A tryptophan on a helix of the target, a DUF4442 domain-containing protein from a Gammaproteobacteria bacterium, marks a site rich in aromatic and leucine side chains. The binder is a 113-residue nanobody.

Target sequence: MLPAGATLFSLFLGWYAPYSGTIRARLEALEPGFARVVLRDRRGVRNHLKSIHAIALINLGEIATGLAVLSTLPGNMRGIVLGLNAEYLKKARGKLTASAKFELPAKIDDNTPCQARTDIVDEAGEVVAIIRADWLIGYKKQL

Starting binder: DVQLVESGGGLVQPGGSLRLSCAASESPEALRVLAWYRQGPGEQRELVAVILMGFKPKYADSVKGRFTISRDNAKNMVYLLMSNLRPEDTAVYYCNRLGMPPWGQGTQVTVSS

Here is the predicted structure of the unmutated complex.
């Protein structure tokens, strides 16, 4: 009785980006400039204190912010992530949700820096981590 | 909700070609992050090809070299060109945003042996 969409996103992720597939994130929403991705608390993503590993959290944020950027990027543009920054605010346990919004900058030249952000929340609605992805976007053939 | 509509399927002989089309009903931006999946008789839905805007397309090993995914920005269409078709390519083909419901009706491709 699993929703086919949730299973098939995990298949895509493990196929397309094998490292990122290891956290077995599930996609809940994807619209232009928006993504919501969920991480389930399981042994494979836990640290030695039975909280969700800091690296799993930054990977979750990378997936959510990356999908938000890529879902709005015009066909004549490309982008690369240049940095990932994390602030860890609370021990992360249980189901975690990363929602990311991204809007293209108003002015874009050959190499335009921009940022996508997600506040990862737990089941209580409390922010456990803030993940920022620094992007460089521009026209194809110039990055 | 974004609805993607598949078309272009049909009956073809082994070795033949078909071009499948994917159109968005409400928003052409829905085609920026797109995968083709297929489901054969009695099988689970499997990934065939992915196009993420700004990146080279990626293909399942079983179709690599025979299938080409492309985008026509002027028409806001994504295509799957299938060449050298084999009986095992018989399936309903779906275009979808990386596995997210809702799914379209799909388009049937039948390769007669």
């Amino acid at each position: 009785m699993l929703p086919a969409g949730a299973t098939l996103f995990s298949l895509f992720l493990g196929w397309y980006a094998p490292y990122s597939g290891t956290i077995r994130a599930r996609l809940e929403a994807l619209e232009p400039g928006f993504a919501r991705v969920v991480l389930r608390d399981r042994r494979g993503v836990r640290n030695h204190l039975k909280s969700i590993h800091a690296i799993a959290l930054i990977n979750l944020g990378e997936i959510a912010t990356g999908l938000a950027v890529l879902s709005t990027l015009p066909g004549n543009m490309r982008g690369i992530v240049l940095g990932l920054n994390a602030e860890y605010l609370k021990k992360a346990r249980g189901k975690l949700t990363a929602s990311a919004k991204f809007e293209l900058p108003a002015k874009i030249d050959d190499n335009t820096p921009c940022q996508a952000r997600t506040d990862i929340v737990d089941e209580a609605g409390e922010v456990v981590a803030i993940i920022r992805a620094d992007w460089l976007i521009g026209y194809k053939k110039q990055l | 909700d974004v609805q993607l509509v598949e078309s272009g399927g049909g009956l073809v002989q082994p070795g033949g070609s078909l071009r499948l089309s994917c159109a968005a009903s409400e928003s052409p931006e829905a085609l920026r992050v797109l995968a083709w999946y297929r489901q054969g008789p009695g099988e689970q839905r499997e990934l065939v090809a992915v196009i993420l805007m700004g990146f080279k397309p990626k293909y399942a090993d079983s179709v690599k070299g025979r299938f080409t995914i492309s985008r026509d920005n002027a028409k806001n269409m994504v295509y799957l060109l299938m060449s050298n078709l084999r009986p095992e390519d018989t399936a309903v083909y779906y275009c979808n945003r990386l596995g997210m419901p809702p799914w379209g009706q799909g388009t049937q491709v039948t390769v007669s042996s």

All structures and shifts in binding are computed from modelled interfaces, not measured. Changes are always in the binder, which is numbered sequentially rather than by an antibody scheme.

## Design 1: positions 52 and 58

Changing leucine 52 to valine and lysine 58 to methionine, both in CDR2, is predicted to compromise affinity severely. Originally both touch target Tyr16, and the lysine hydrogen-bonds to the backbone of target Trp15 and Tyr16. Valine has less reach and methionine lacks the donor group, but the variant cannot be placed reliably, leaving the cause uncertain. The starting design remains the running best.

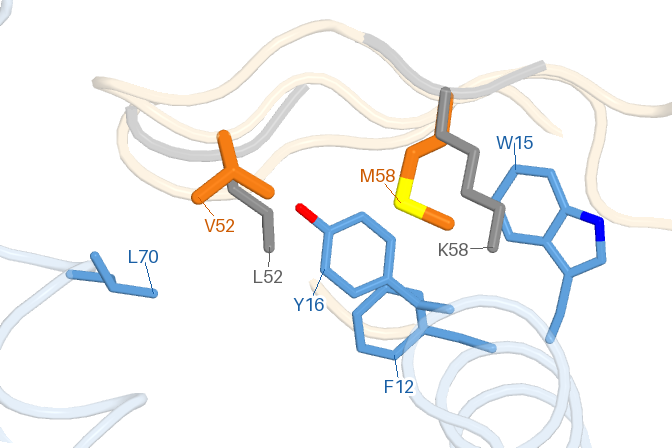
Leucine 52 to valine and lysine 58 to methionine, overlaid on the earlier pose, with old side chains gray, new ones orange and target Phe12, Trp15, Tyr16 and Leu70 blue. The close-ups each come from a single predicted structure, whose polar contacts are dashed; some don't hold up in repeat predictions, and the text doesn't count them.

## Design 2: position 53

For methionine 53 to serine in CDR2, the model expects binding to rise sharply. Methionine rests against target Gly75, whereas serine hydrogen-bonds to the backbone of target Leu73 and Pro74. Binder Arg32 and Leu52 also gain contacts, suggesting that a smaller residue lets the surfaces settle closer. The serine is carried forward.

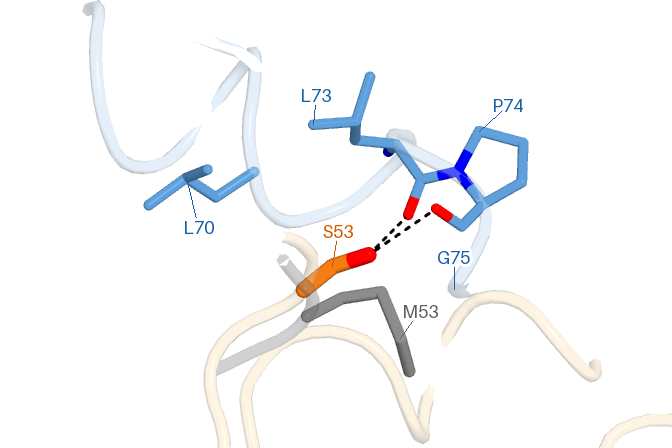
Methionine 53 to serine, beside target Leu73, Pro74 and Gly75.

## Design 3: positions 32 and 100

Per the model, changing arginine 32 to asparagine in CDR1 and methionine 100 to phenylalanine in CDR3 probably enhances recognition. The shorter asparagine bonds to the target backbone at Ser71 instead of Leu73. Phenylalanine keeps methionine's contacts along the target strand from Leu27 to Ala29 and adds Leu30, plausibly burying more nonpolar surface. Either change could be responsible, and both are kept.

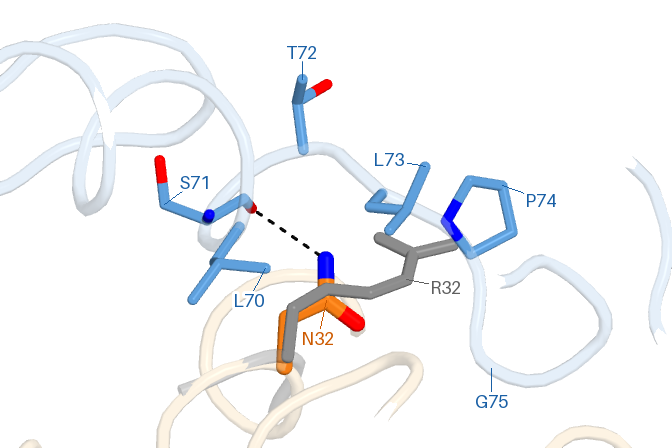
Arginine 32 to asparagine, beside target Ser71, Leu73 and Pro74.

## Design 4: positions 27 and 59

Changing serine 27 to glycine in CDR1 and tyrosine 59 to arginine in CDR2 leaves predicted affinity about the same. Serine only grazes target Pro32, glycine makes no consistent contact, and either residue at 59 merely brushes target Trp15. Both positions appear peripheral, and contacts gained elsewhere bring no clear benefit. Neither change is kept.

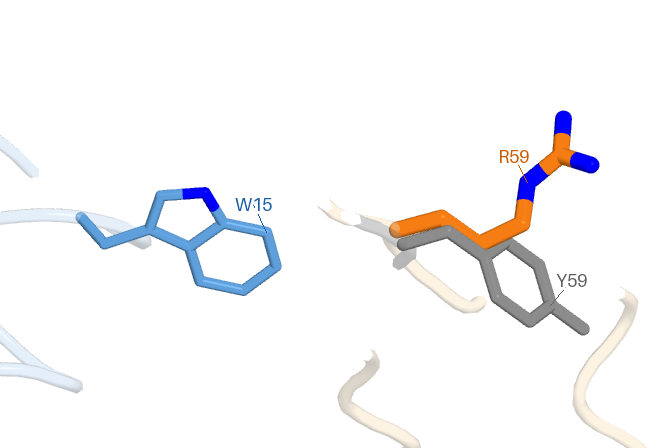
Tyrosine 59 to arginine, near target Trp15.

## Design 5: positions 33 and 100

For valine 33 to leucine in CDR1 with phenylalanine 100 to leucine, the model expects binding to rise. Valine touches only target Leu70, while leucine also reaches Leu30, Leu67 and Ser71, apparently filling a hydrophobic hollow. Binder Leu100 preserves the strand contacts, so a ring seems unnecessary there. The contributions are not separated, and both changes enter the running best.

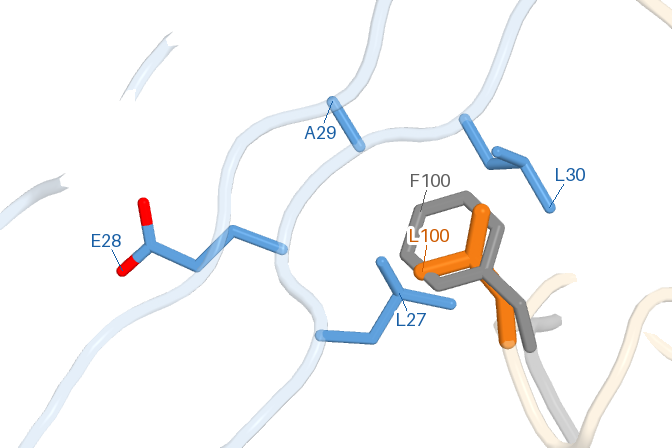
Phenylalanine 100 to leucine, along target Leu27 to Leu30.

## Design 6: positions 59 and 100

Per the model, tyrosine 59 to aspartate with leucine 100 to lysine probably impairs recognition greatly. Position 59 stays marginal, but lysine loses target Leu27 and Glu28, perhaps because its charge suits this largely nonpolar contact poorly. A new salt bridge from binder Arg97 to target Glu31 does not compensate, and both changes are dropped.

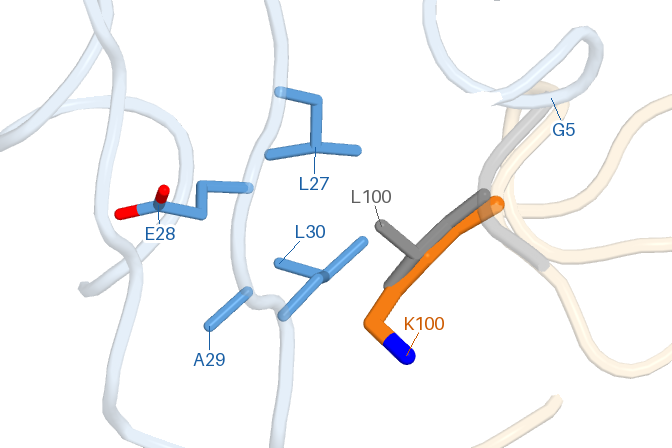
Leucine 100 to lysine, along target Leu27 to Leu30.

## Design 7: position 97

The arginine 97 to methionine change in CDR3 is predicted to compromise affinity. Arginine hydrogen-bonds to the backbone of target Leu30, whereas methionine only lies against that residue. Binder Asn32 also loses its bond to target Leu70, so the arginine may help seat neighbouring loops. It is retained.

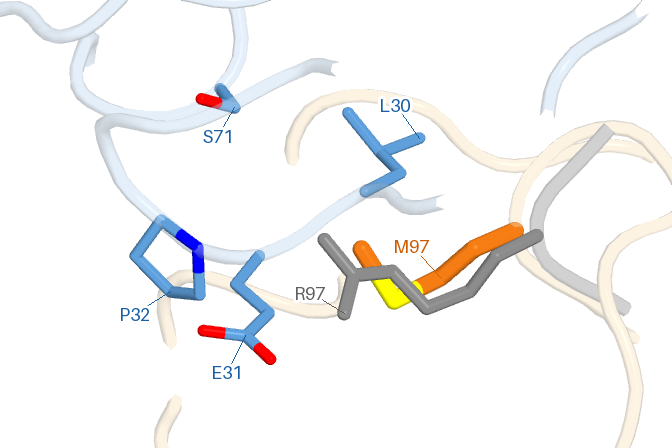
Arginine 97 to methionine, near target Leu30, Glu31 and Pro32.

## Design 8: position 98

For leucine 98 to valine in CDR3, the model expects binding to fall. Both residues contact target Phe9 and Phe12, but binder Leu100 now loses target Glu28 and Ala29. The shorter, beta-branched valine may reach the rings only by shifting the loop. Leucine stays.

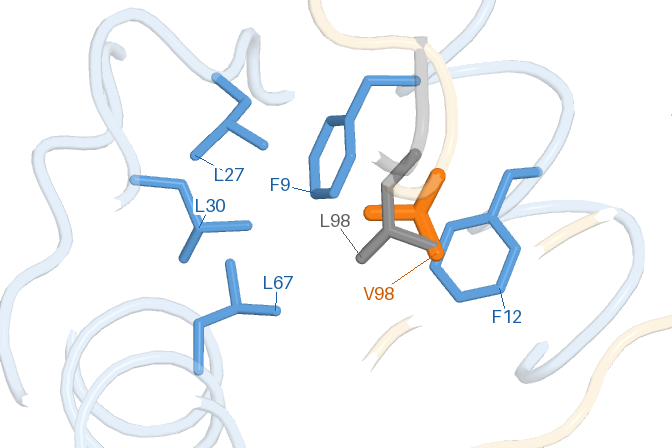
Leucine 98 to valine, beside target Phe9 and Phe12.

## Design 9: positions 54 and 98

Per the model, glycine 54 to glutamine in CDR2 with leucine 98 to glutamine probably impairs recognition severely. The glycine sits at the fringe of target Met77 and Lys140, and the leucine against target Phe9 and Phe12. No dependable complex emerges, so crowding at 54 and an unsatisfied amide at 98 are only conjectures. The running best stands.

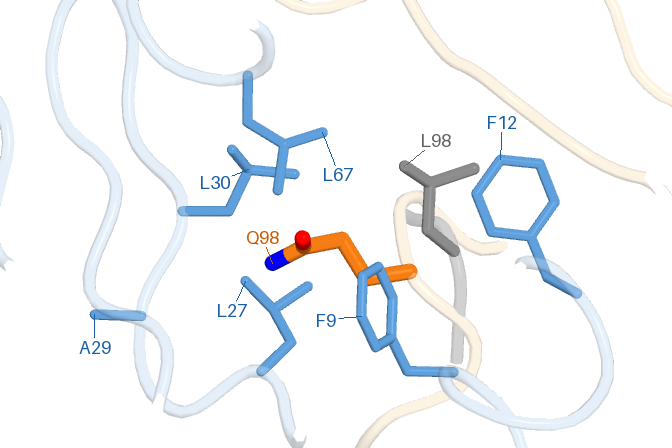
Leucine 98 to glutamine, overlaid on the earlier pose beside target Phe9 and Phe12.

## Design 10: positions 55 and 58

Changing phenylalanine 55 to tryptophan and lysine 58 to isoleucine in CDR2 strongly compromises predicted affinity. Tryptophan keeps target Leu70 and adds Ile80. Isoleucine still touches target Trp15 and Tyr16 but cannot bond to the Trp15 backbone, and binder Val50 loses target Tyr16. The missing bond or the bulkier ring could be responsible. Neither change is kept.

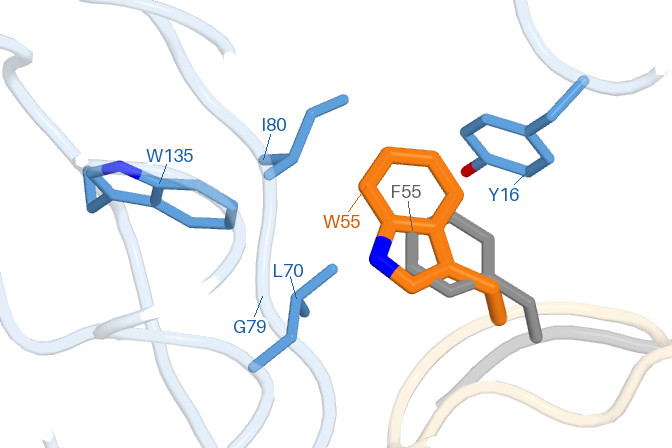
Phenylalanine 55 to tryptophan, near target Tyr16, Leu70 and Ile80.

## Design 11: positions 32 and 59

For asparagine 32 to valine with tyrosine 59 to tryptophan, the model expects binding to fall steeply. In the running best, asparagine hydrogen-bonds to the backbone of target Leu70, Ser71 and Leu73, while nonpolar valine simply touches Ser71. Position 59 still hardly meets target Trp15, making the lost bonds the likelier cause. Both changes are discarded.

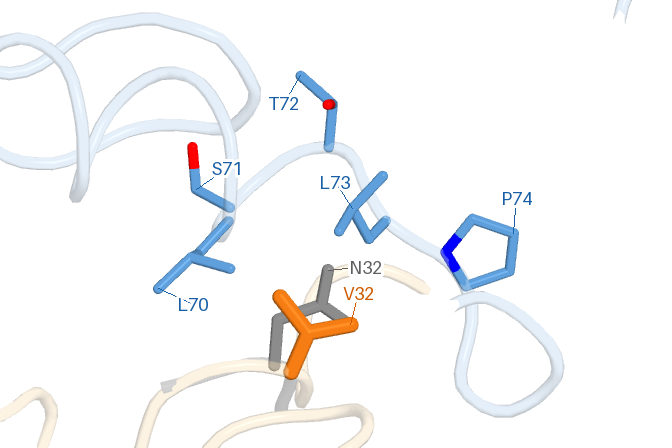
Asparagine 32 to valine, beside target Leu70, Ser71 and Leu73.

## Design 12: positions 58 and 98

Per the model, lysine 58 to isoleucine with leucine 98 to glycine probably impairs recognition greatly. The pair removes both the amine that bonds to target Trp15 and the side chain covering target Phe9 and Phe12. This may loosen two holds on the aromatic patch, although the new contacts cannot be reliably modelled. The running best is unchanged.

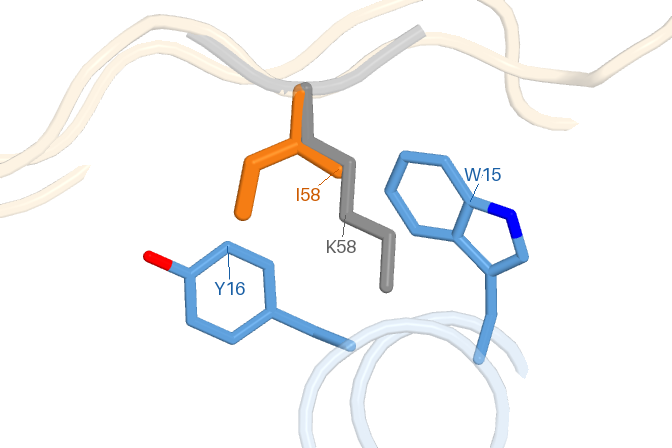
Lysine 58 to isoleucine, overlaid on the earlier pose beside target Trp15 and Tyr16.

## Design 13: positions 33 and 98

Changing leucine 33 to phenylalanine and leucine 98 to glycine is predicted to compromise affinity severely. The new ring reaches target Phe12 but gives up Leu70 and Ser71, while glycine scarcely contacts target Phe9 and Phe12. Bulk added in CDR1 apparently cannot replace bulk removed from CDR3. Both leucines stay.

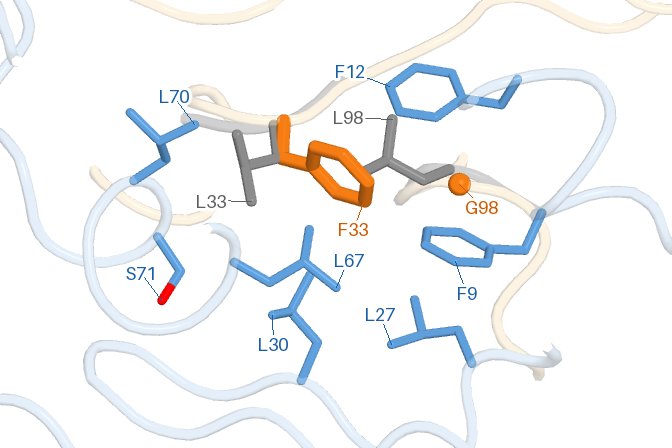
Leucine 33 to phenylalanine and leucine 98 to glycine, among target Phe9, Phe12, Leu30 and Leu67.

## Design 14: positions 33 and 53

For leucine 33 to methionine with serine 53 to asparagine, the model expects binding to fall sharply. Methionine loses target Leu30, and asparagine keeps the backbone bond to target Leu73 but not Pro74. The unbranched chain may fill the hollow less well, or the amide may be too large beside the target loop. Neither is adopted.

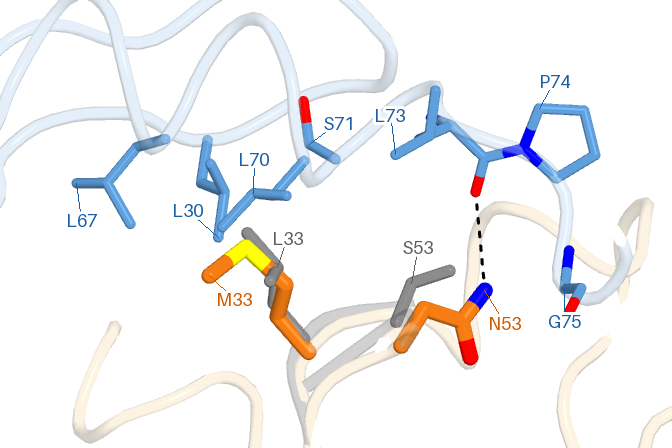
Leucine 33 to methionine and serine 53 to asparagine, near target Leu30, Leu70, Leu73 and Pro74.

## Design 15: positions 53 and 98

Per the model, serine 53 to glycine with leucine 98 to phenylalanine probably leaves recognition intact. Glycine forfeits serine's hydrogen bonds, while phenylalanine keeps target Phe9 and Phe12, adds Leu30 and forms a backbone-to-backbone bond with Phe9. Gains may offset losses, or smallness may be what matters most at 53. The pair is not carried forward.

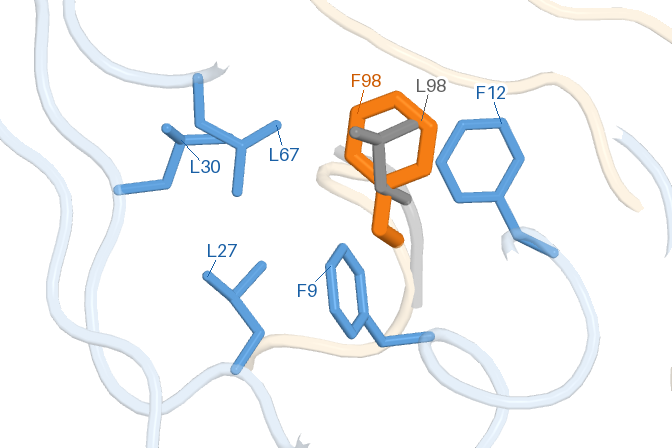
Leucine 98 to phenylalanine, beside target Phe9, Phe12 and Leu30.

## What the predictions favor

Design 5 is the overall best, with a confidently modelled interface and far better predicted binding than the start. It differs by Asn32, Leu33, Ser53 and Leu100.

Final binder: DVQLVESGGGLVQPGGSLRLSCAASESPEALNLLAWYRQGPGEQRELVAVILSGFKPKYADSVKGRFTISRDNAKNMVYLLMSNLRPEDTAVYYCNRLGLPPWGQGTQVTVSS

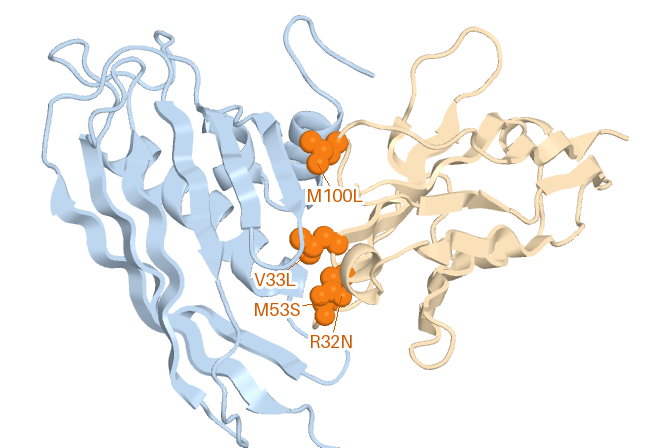
The final complex, with the target pale blue, the binder pale orange and side chains that differ from the start as orange spheres.

The predictions favor hydrophobic side chains of about leucine's size at binder positions 33, 98 and 100, facing respectively the target's leucine cluster, its Phe9 and Phe12, and its Leu27 to Leu30 strand. Around these, they favor polar residues that bond to the target backbone: binder Asn32, Lys58, Arg97 and a small Ser53. Binder Tyr37, Leu47, Val50, Leu52 and Trp103 cover the target helix from Leu8 to Tyr16, while binder positions 27 and 59 appear peripheral.

The clearest changes to avoid are methionine at 97 and valine at 98. Paired changes also argue, less directly, against nonpolar residues at 32 or 58, glycine or glutamine at 98, and lysine at 100.